# Side-chain swaps in a nanobody against a Hoyosella regulator

The target was a transcriptional regulator with an XRE-family HTH domain from Hoyosella.

Target sequence: MGTDFADRLRYLIDNVHPPGRGPYSQAEIVRMVRAHGGTIGEANLSQLLSRKRQHPGFETVKHLCDVFEVPLDFFGPEEEFERIKTHLSRLAADEHSSAEDPINARTNDDTDEIAAAAKELSDEDRSIILDLVRRLRTRRRK

Starting nanobody, numbered sequentially along the chain: QVQLQESGGGLVQPGGSLRLSCAASGTATLSYAAGWYRQAPGKERELVASILGRGSTYYAESVEGRFTISRDNVKNTLYLQMNSLKPEDTAMYYCRDIIRDSWGQGTQVTVSS

Predicted structure:
């Protein structure tokens, strides 16, 4: 009794795309999935959107989440879908504002601050930071 | 239209490092999805790494932990840092704007003692 897969996928396509262009075409989505380590057929994507195919395989859901950069829970419980949808709407507004207004450039401040601080470190200390980053990334893959 | 130019290839010993650059030019910026591919002699072109606009990355298993893809949206440039290079990394490396399906001309990387 919640928003079904086709409606959620339509939301992603219609609302998650770079500022200054419209939604990705199905061919572009397929190309992104393949270039990000996955597979999906254009016919399969079309059938999911038209509800001719009602239940996607897990790998299809994962690949779509990967290329749209949303958590798997976007296709999970209704509460998580609504929370993530609200977050995506805020991200879209921020990206639009950043393209038009330099004041919003600070949305990348933490990453820029870390990069700037790292330039002041010795080569040895920078190596330590890099190792920590690699360990954290490895934990996330698990 | 986007035009892609790779640089940074060359000859390096095993265990060495190289940094590839891909400068995007023309009337448009590098698309949200971009990546590096490689083709060794007699083999098919293969995906090495890709990056999306919010920074999400993918790496082929053969290079994970050794290669790092990054992009600079201000300079409109895609990078591939290649560490701990092995002879099997020898190939022509290509930059791709994945959304536009546009390719650079390639830069040769040769890892040999």
């Amino acid at each position: 009794m919640g928003t079904d897969f086709a409606d959620r996928l339509r939301y992603l396509i219609d609302n998650v795309h770079p500022p200054g262009r419209g939604p990705y075409s199905q061919a572009e989505i397929v190309r992104m999935v393949r270039a990000h380590g996955g597979t999906i057929g254009e016919a399969n994507l079309s059938q999911l959107l038209s509800r001719k195919r009602q239940h996607p395989g897990f790998e299809t859901v994962k690949h779509l989440c990967d290329v749209f950069e949303v958590p798997l829970d976007f296709f999970g419980p209704e509460e998580e879908f609504e929370r993530i949808k609200t977050h995506l709407s805020r991200l879209a507004a921020d990206e639009h504002s950043s393209a038009e207004d330099p004041i919003n450039a600070r949305t990348n401040d933490d990453t820029d601050e870390i990069a700037a601080a790292a330039k002041e470190l010795s080569d040895e200390d920078r190596s330590i930071i890099l190792d920590l980053v690699r360990r954290l990334r490895t934990r996330r893959r698990k | 239209q986007v035009q892609l130019q790779e640089s940074g290839g060359g000859l390096v010993q095993p265990g060495g490092s190289l940094r590839l650059s891909c400068a995007a030019s023309g009337t448009a910026t590098l698309s949200y999805a971009a990546g590096w591919y490689r083709q060794a002699p007699g083999k098919e072109r293969e995906l090495v790494a890709s990056i999306l606009g919010r920074g999400s990355t993918y790496y082929a298993e053969s290079v994970e932990g050794r290669f790092t893809i990054s992009r600079d949206n201000v300079k409109n440039t895609l990078y591939l840092q290649m560490n701990s290079l092995k002879p099997e990394d020898t190939a022509m490396y290509y930059c791709r704007d994945i959304i536009r399906d546009s390719w650079g001309q390639g830069t040769q990387v040769t890892v040999s003692s």

Every structure and outcome described here was a computed prediction, not a laboratory measurement.

## Step 1: Y32->N, G53->S and Y58->N

With these swaps engineered into the starting design, the target was predicted to find it a far looser partner. In a shifted pose, N32 in CDR1 hydrogen-bonded to target Y24, giving up the tyrosine's packing on target P18 and hydrogen bond to E69. In CDR2, position 53 still only grazed target E69, while N58 kept target H36 but lost G37. Reduced aromatic packing was a plausible cause, and the starting design remained the current lead.

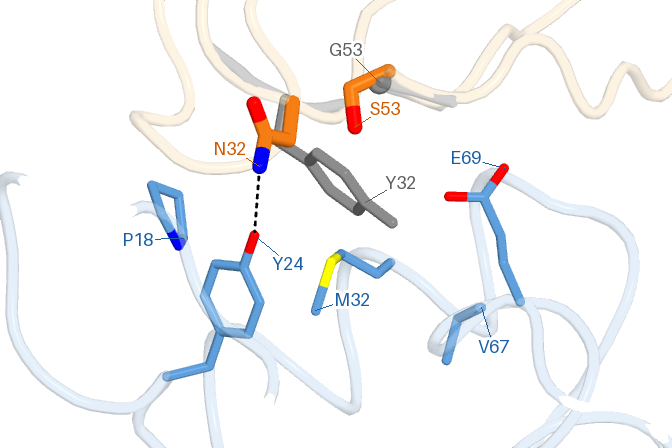
Y32->N and G53->S near target P18, Y24 and E69, with old side chains gray, new ones orange and target residues blue. Here and below, any dashes link polar atoms that lie close in one sampled model; the description keeps to bonds found in a majority of the models.

## Step 2: S50->Q, R54->H and G55->N

After these CDR2 swaps, predicted affinity was far lower. Binder S50 had hydrogen-bonded to target H36 and the A35 backbone, R54 had formed a salt bridge with target E95, and G55 had brushed target E69. The variant could not be placed reliably, so no single swap could be blamed.

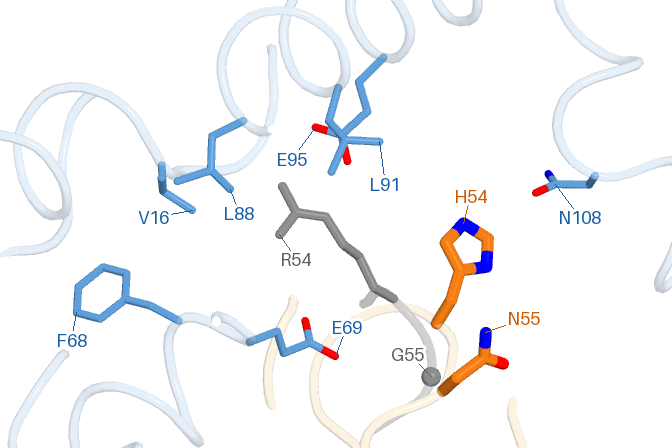
R54->H and G55->N, overlaid on the earlier pose, near target E69 and E95.

## Step 3: I98->Y

With this CDR3 swap, the nanobody was expected to bind far less avidly. Binder I98 had rested against target R31 and A35, its backbone hydrogen-bonded to R31. No dependable pose emerged for tyrosine, whose ring may have been too large to sit against this helix.

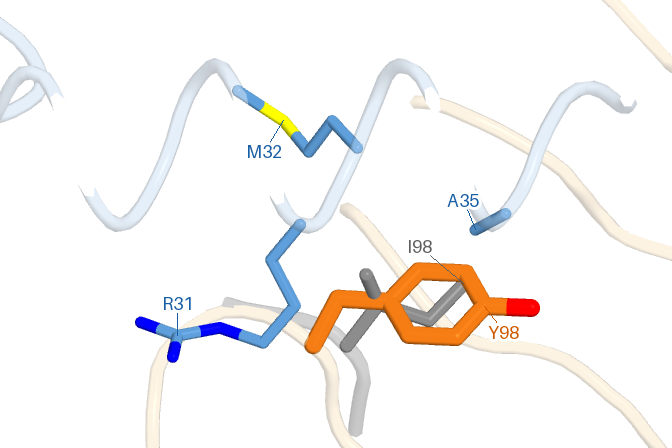
I98->Y beside target R31, M32 and A35.

## Step 4: S50->D, Y58->A and Y59->Q

These CDR2 swaps made a far looser predicted partner. Alanine removed the ring that had covered target H36 and G37, and aspartate put a charge where serine had bonded to the target's A35 backbone. Binder Y59 had made no consistent contact. The new pose was too uncertain to show which change mattered.

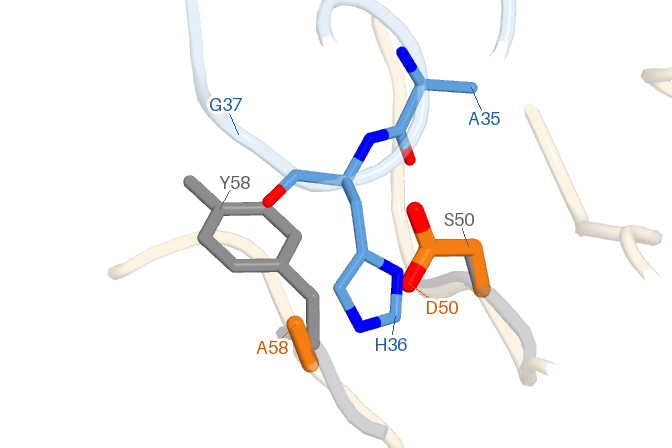
S50->D and Y58->A, overlaid on the earlier pose, beside target A35, H36 and G37.

## Step 5: I51->Y, R54->Y and I98->Y

After these swaps, computed affinity was far lower. Binder I51 had no lasting contact to lose, but replacing R54 removed the charge paired with target E95. The binding geometry was unresolved, though I98->Y had been very costly alone and could have sufficed here.

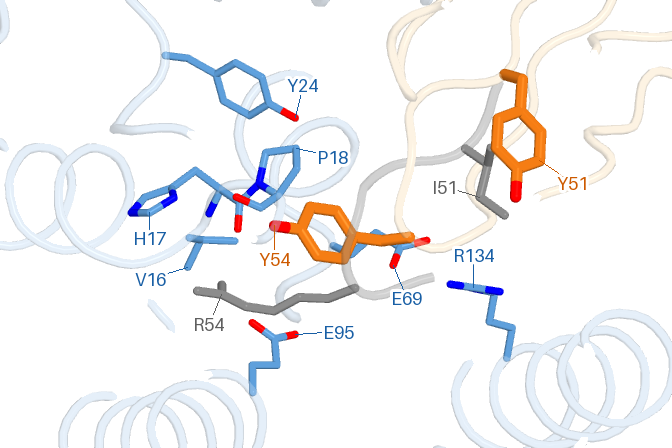
R54->Y and I51->Y near target P18, E69 and E95.

## Step 6: I51->V, L52->A and I98->L

With these swaps, the nanobody was predicted to bind far less avidly. Binder L52 had nestled against target H36, V67 and E69, a surface that alanine was probably too short to cover. No trustworthy pose was found, and the milder changes at binder positions 51 and 98 may also have contributed.

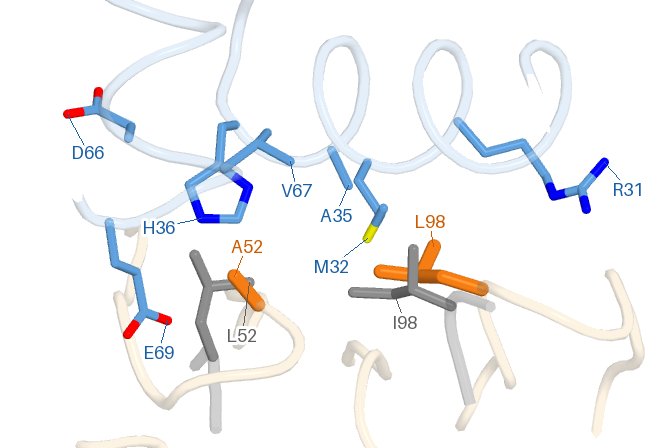
I98->L and L52->A near target R31, A35, H36 and V67.

## Step 7: A33->M, T57->H and I99->Q

The target was predicted to find this variant a far looser partner. Binder A33 had touched target M32, I99 had lain against target Y24, E28 and M32, and T57 had only skimmed target H36. Added bulk or polarity around the target's methionine may have spoiled the fit, but there was no reliable pose to confirm it.

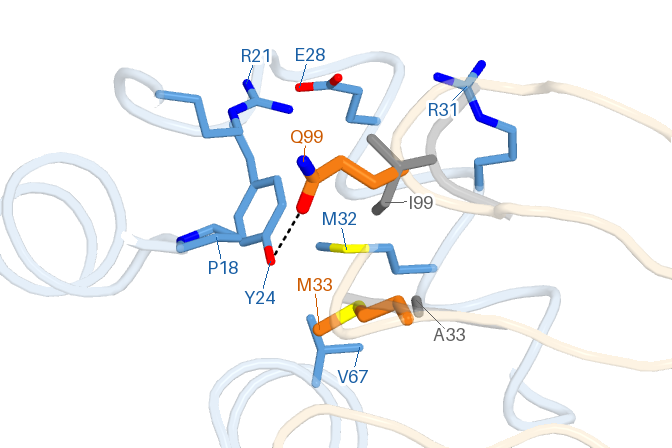
I99->Q and A33->M near target Y24, E28 and M32.

## Step 8: Y32->D, T57->Y and D101->G

After these swaps, modelled affinity was lower. Binder positions 32 and 101, previously packed against target P18 and R31 respectively, now scarcely reached them, and position 57 stayed marginal to target H36. The pose moved and brought binder L52 onto target M32, apparently too little to offset the losses.

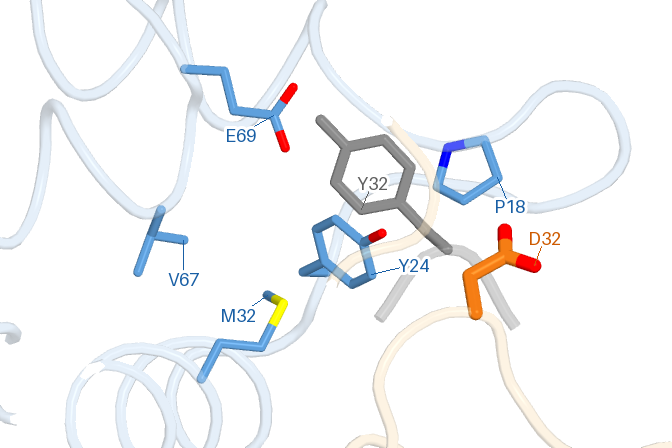
Y32->D near target P18, Y24 and E69.

## Step 9: Y58->D

With this swap, binding was expected to be far less avid. Aspartate still touched target H36 and exchanged packing on G37 for a hydrogen bond to its backbone. This suggested that a broad, neutral ring suited the end of the target helix better than a small, charged group.

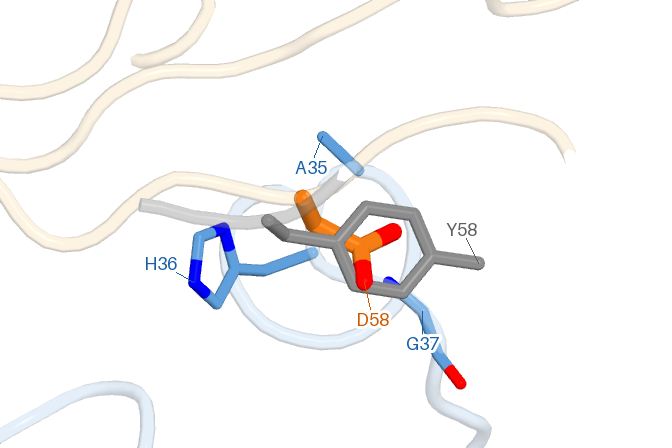
Y58->D beside target A35, H36 and G37.

## Step 10: S56->N

This CDR2 swap left the nanobody an essentially unchanged partner in the prediction. Asparagine stayed against target E69 but lost the backbone hydrogen bond to it, which therefore seemed dispensable. The swap was not kept.

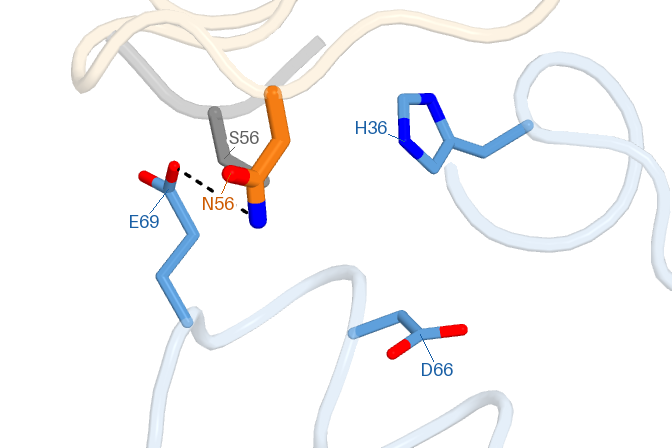
S56->N near target H36, D66 and E69.

## Step 11: Y32->L

After this swap, predicted affinity was about the same. Leucine preserved the packing on target P18 without tyrosine's hydrogen bond to E69, while binder R54 gained a possibly compensating bond to the backbone of target F68. The starting design remained the current lead.

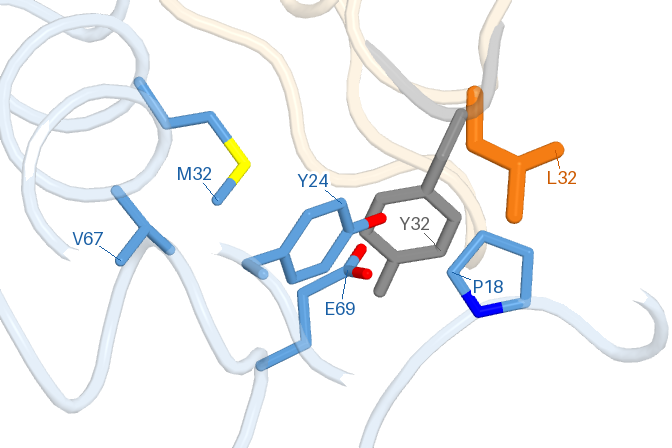
Y32->L near target P18, Y24 and E69.

## Step 12: R54->I

With this swap, the nanobody was predicted to bind more avidly, and the variant became the current lead. Isoleucine surrendered arginine's contacts with target E69 and salt bridge with E95, and merely grazed target R141. As the pose shifted, binder Y32 left target P18, packed against E69 and hydrogen-bonded to the V67 backbone. Isoleucine's own contacts did not explain the gain, which may have come from this repositioning.

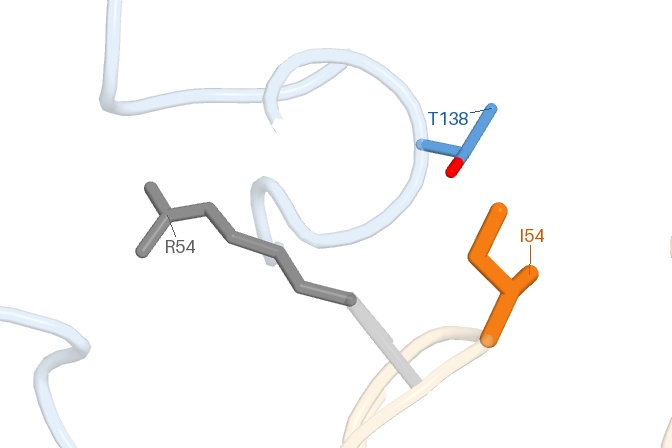
R54->I near target T138, with the old binder overlaid on the new pose.

## Step 13: G53->D, Y58->F and I98->V

Built into the current lead, these swaps gave a looser predicted partner and were dropped. The nanobody adopted a different pose, in which position 53, formerly without a stable contact, hydrogen-bonded to target Y24. However, binder F58 lost target G37, and V98 kept target A35 but lost R31 and M32. Trimming these side chains may have cost more than the new bond returned.

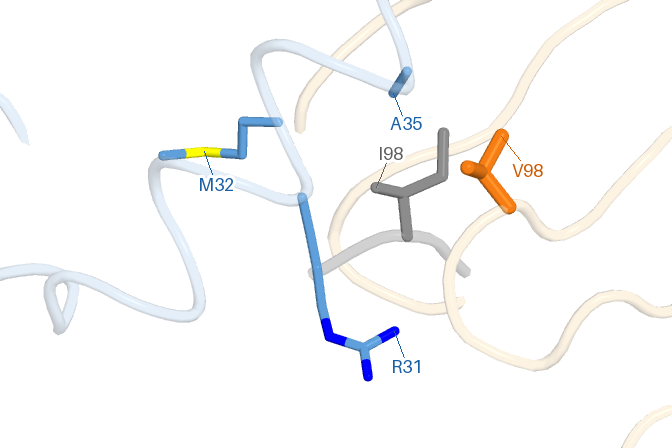
I98->V beside target R31, M32 and A35.

## Step 14: L52->Y

After this swap, computed affinity was far lower. In the current lead, binder L52 leaned on target H36. Tyrosine yielded no convincing pose, perhaps because its longer, rigid side chain was hard to accommodate there.

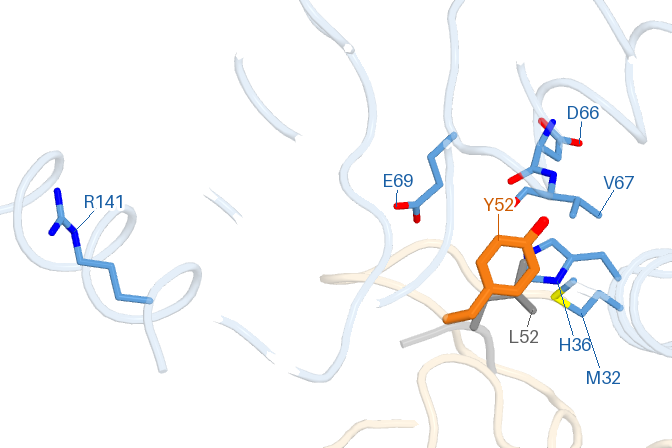
L52->Y near target H36, V67 and E69.

## Step 15: Y32->D, G53->F and I54->W

With these swaps, binding was expected to be more avid, and all three passed into the current lead. Binder W54, replacing a barely engaged isoleucine, spread over target V16, H17, P18, E69 and E95 and hydrogen-bonded to E95. Binder F53 reached target P18, P19 and K142, while D32 traded target M32, V67 and E69 for packing and a hydrogen bond with Y24.

The pose also shifted, bringing binder L52 against target V67 and binder S56 against target E69. Aromatic rings pack well on prolines, which offered a likely explanation, although no swap was tested alone.

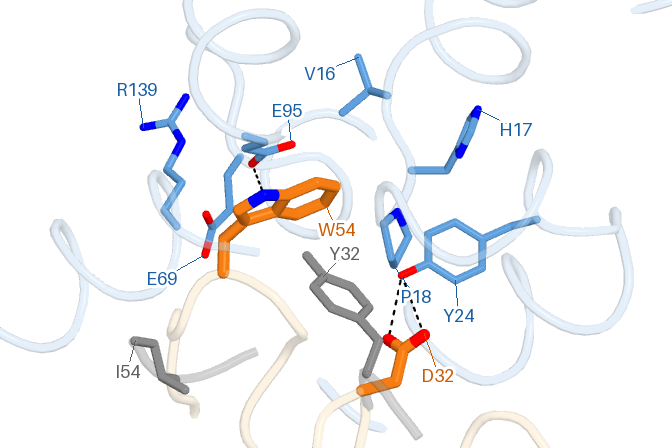
I54->W and Y32->D near target P18, Y24 and E95, with the old binder overlaid on the new pose.

## Step 16: S31->Q, S56->N and R96->K

The target was predicted to find this variant much the same partner, and it was not retained. Binder position 31 still made no regular contact, N56 added packing on target H36 and a bond to the D66 backbone, and K96 avoided arginine's close approach to the like-charged target R31. These seemingly useful changes did not explain the flat result.

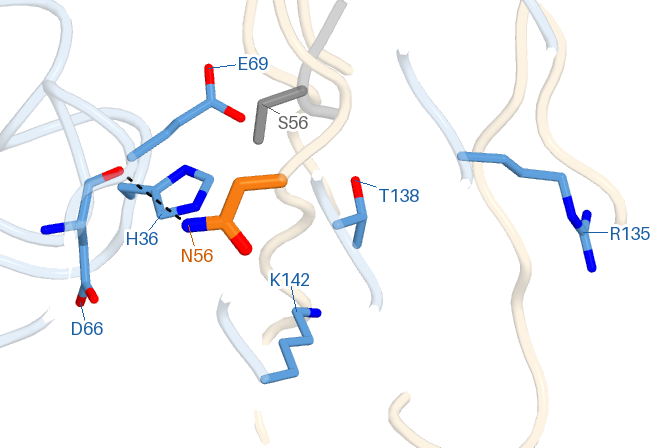
S56->N near target H36, D66 and E69.

## Step 17: S50->L, L52->Y and W54->Q

After these swaps, modelled affinity was lower than the current lead's. Binder L50 replaced hydrogen bonds to target A35 and H36 with packing, and Q54 held only target E69. In the shifted pose, binder Y52 bonded to target H36 and added M32 and E69, while binder F53 exchanged target P19 for V16, H17 and Y24. Framework L47 lost target A35, and binder S56 its bond to target H36. The losses presumably outweighed the gains.

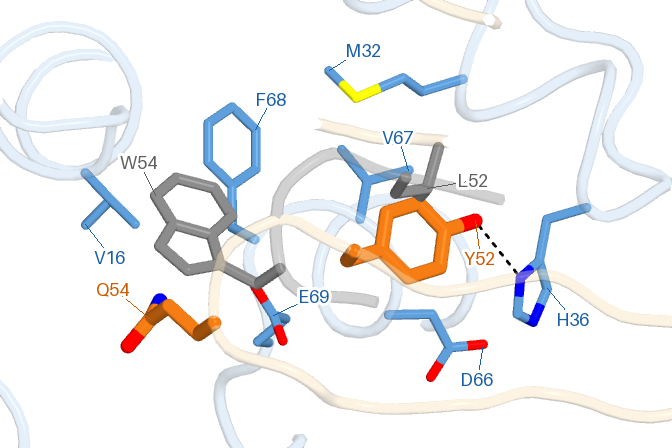
W54->Q and L52->Y near target M32, H36, V67 and E69.

## Step 18: F53->Y

With this swap, the nanobody was expected to bind much as before, and the current lead stood. Tyrosine kept target P18 and P19 but lost K142, suggesting that contact with the prolines mattered more.

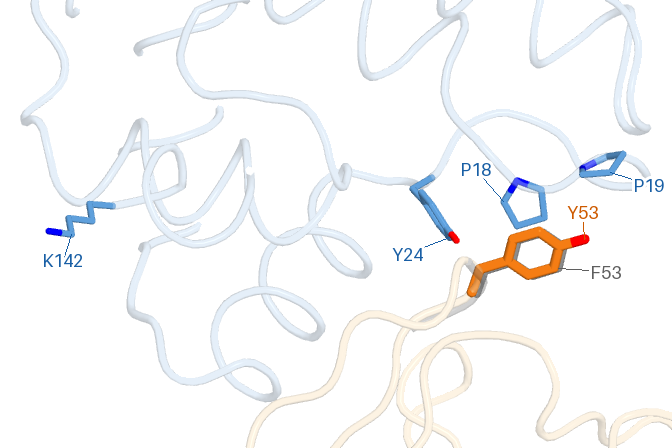
F53->Y near target P18, P19 and K142.

## What the predictions favored

The best design came from step 15 and was predicted to bind far better than the start, from which it differed by Y32->D, G53->F and R54->W.

Final sequence: QVQLQESGGGLVQPGGSLRLSCAASGTATLSDAAGWYRQAPGKERELVASILFWGSTYYAESVEGRFTISRDNVKNTLYLQMNSLKPEDTAMYYCRDIIRDSWGQGTQVTVSS

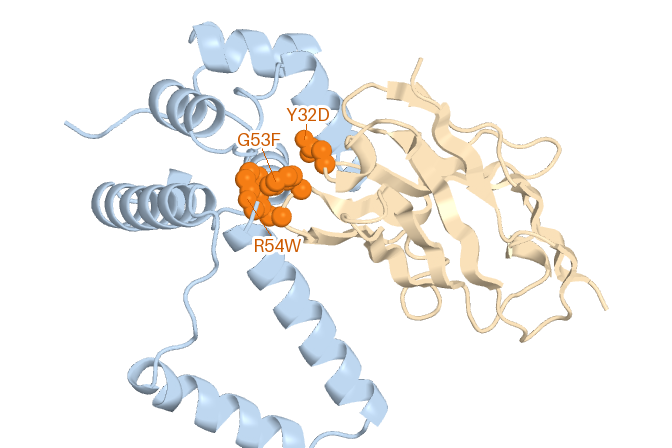
The final complex, with the target pale blue, the binder pale orange and side chains that differ from the start as orange spheres.

Along the target helix from E28 to H36, the predictions favored a close fit: aliphatic binder residues at L52 and I98, and tyrosine at 58. Single swaps argued against tyrosine at 52 or 98 and aspartate at 58. Combined swaps suggested, less directly, keeping a small A33, a hydrogen-bonding S50 and a hydrophobic I99.

At the target loop from V16 to P19, the predictions favored aromatic binder residues, with phenylalanine or tyrosine at 53 and tryptophan at 54. Binder D32, facing target Y24, was favored only in their company. Binder position 56 accepted serine or asparagine, and the salt bridge to target E95 was dispensable. Overall, the predictions favored extending packing onto this loop while preserving the fit on the helix, and gave little support to trading that fit for extra hydrogen bonds.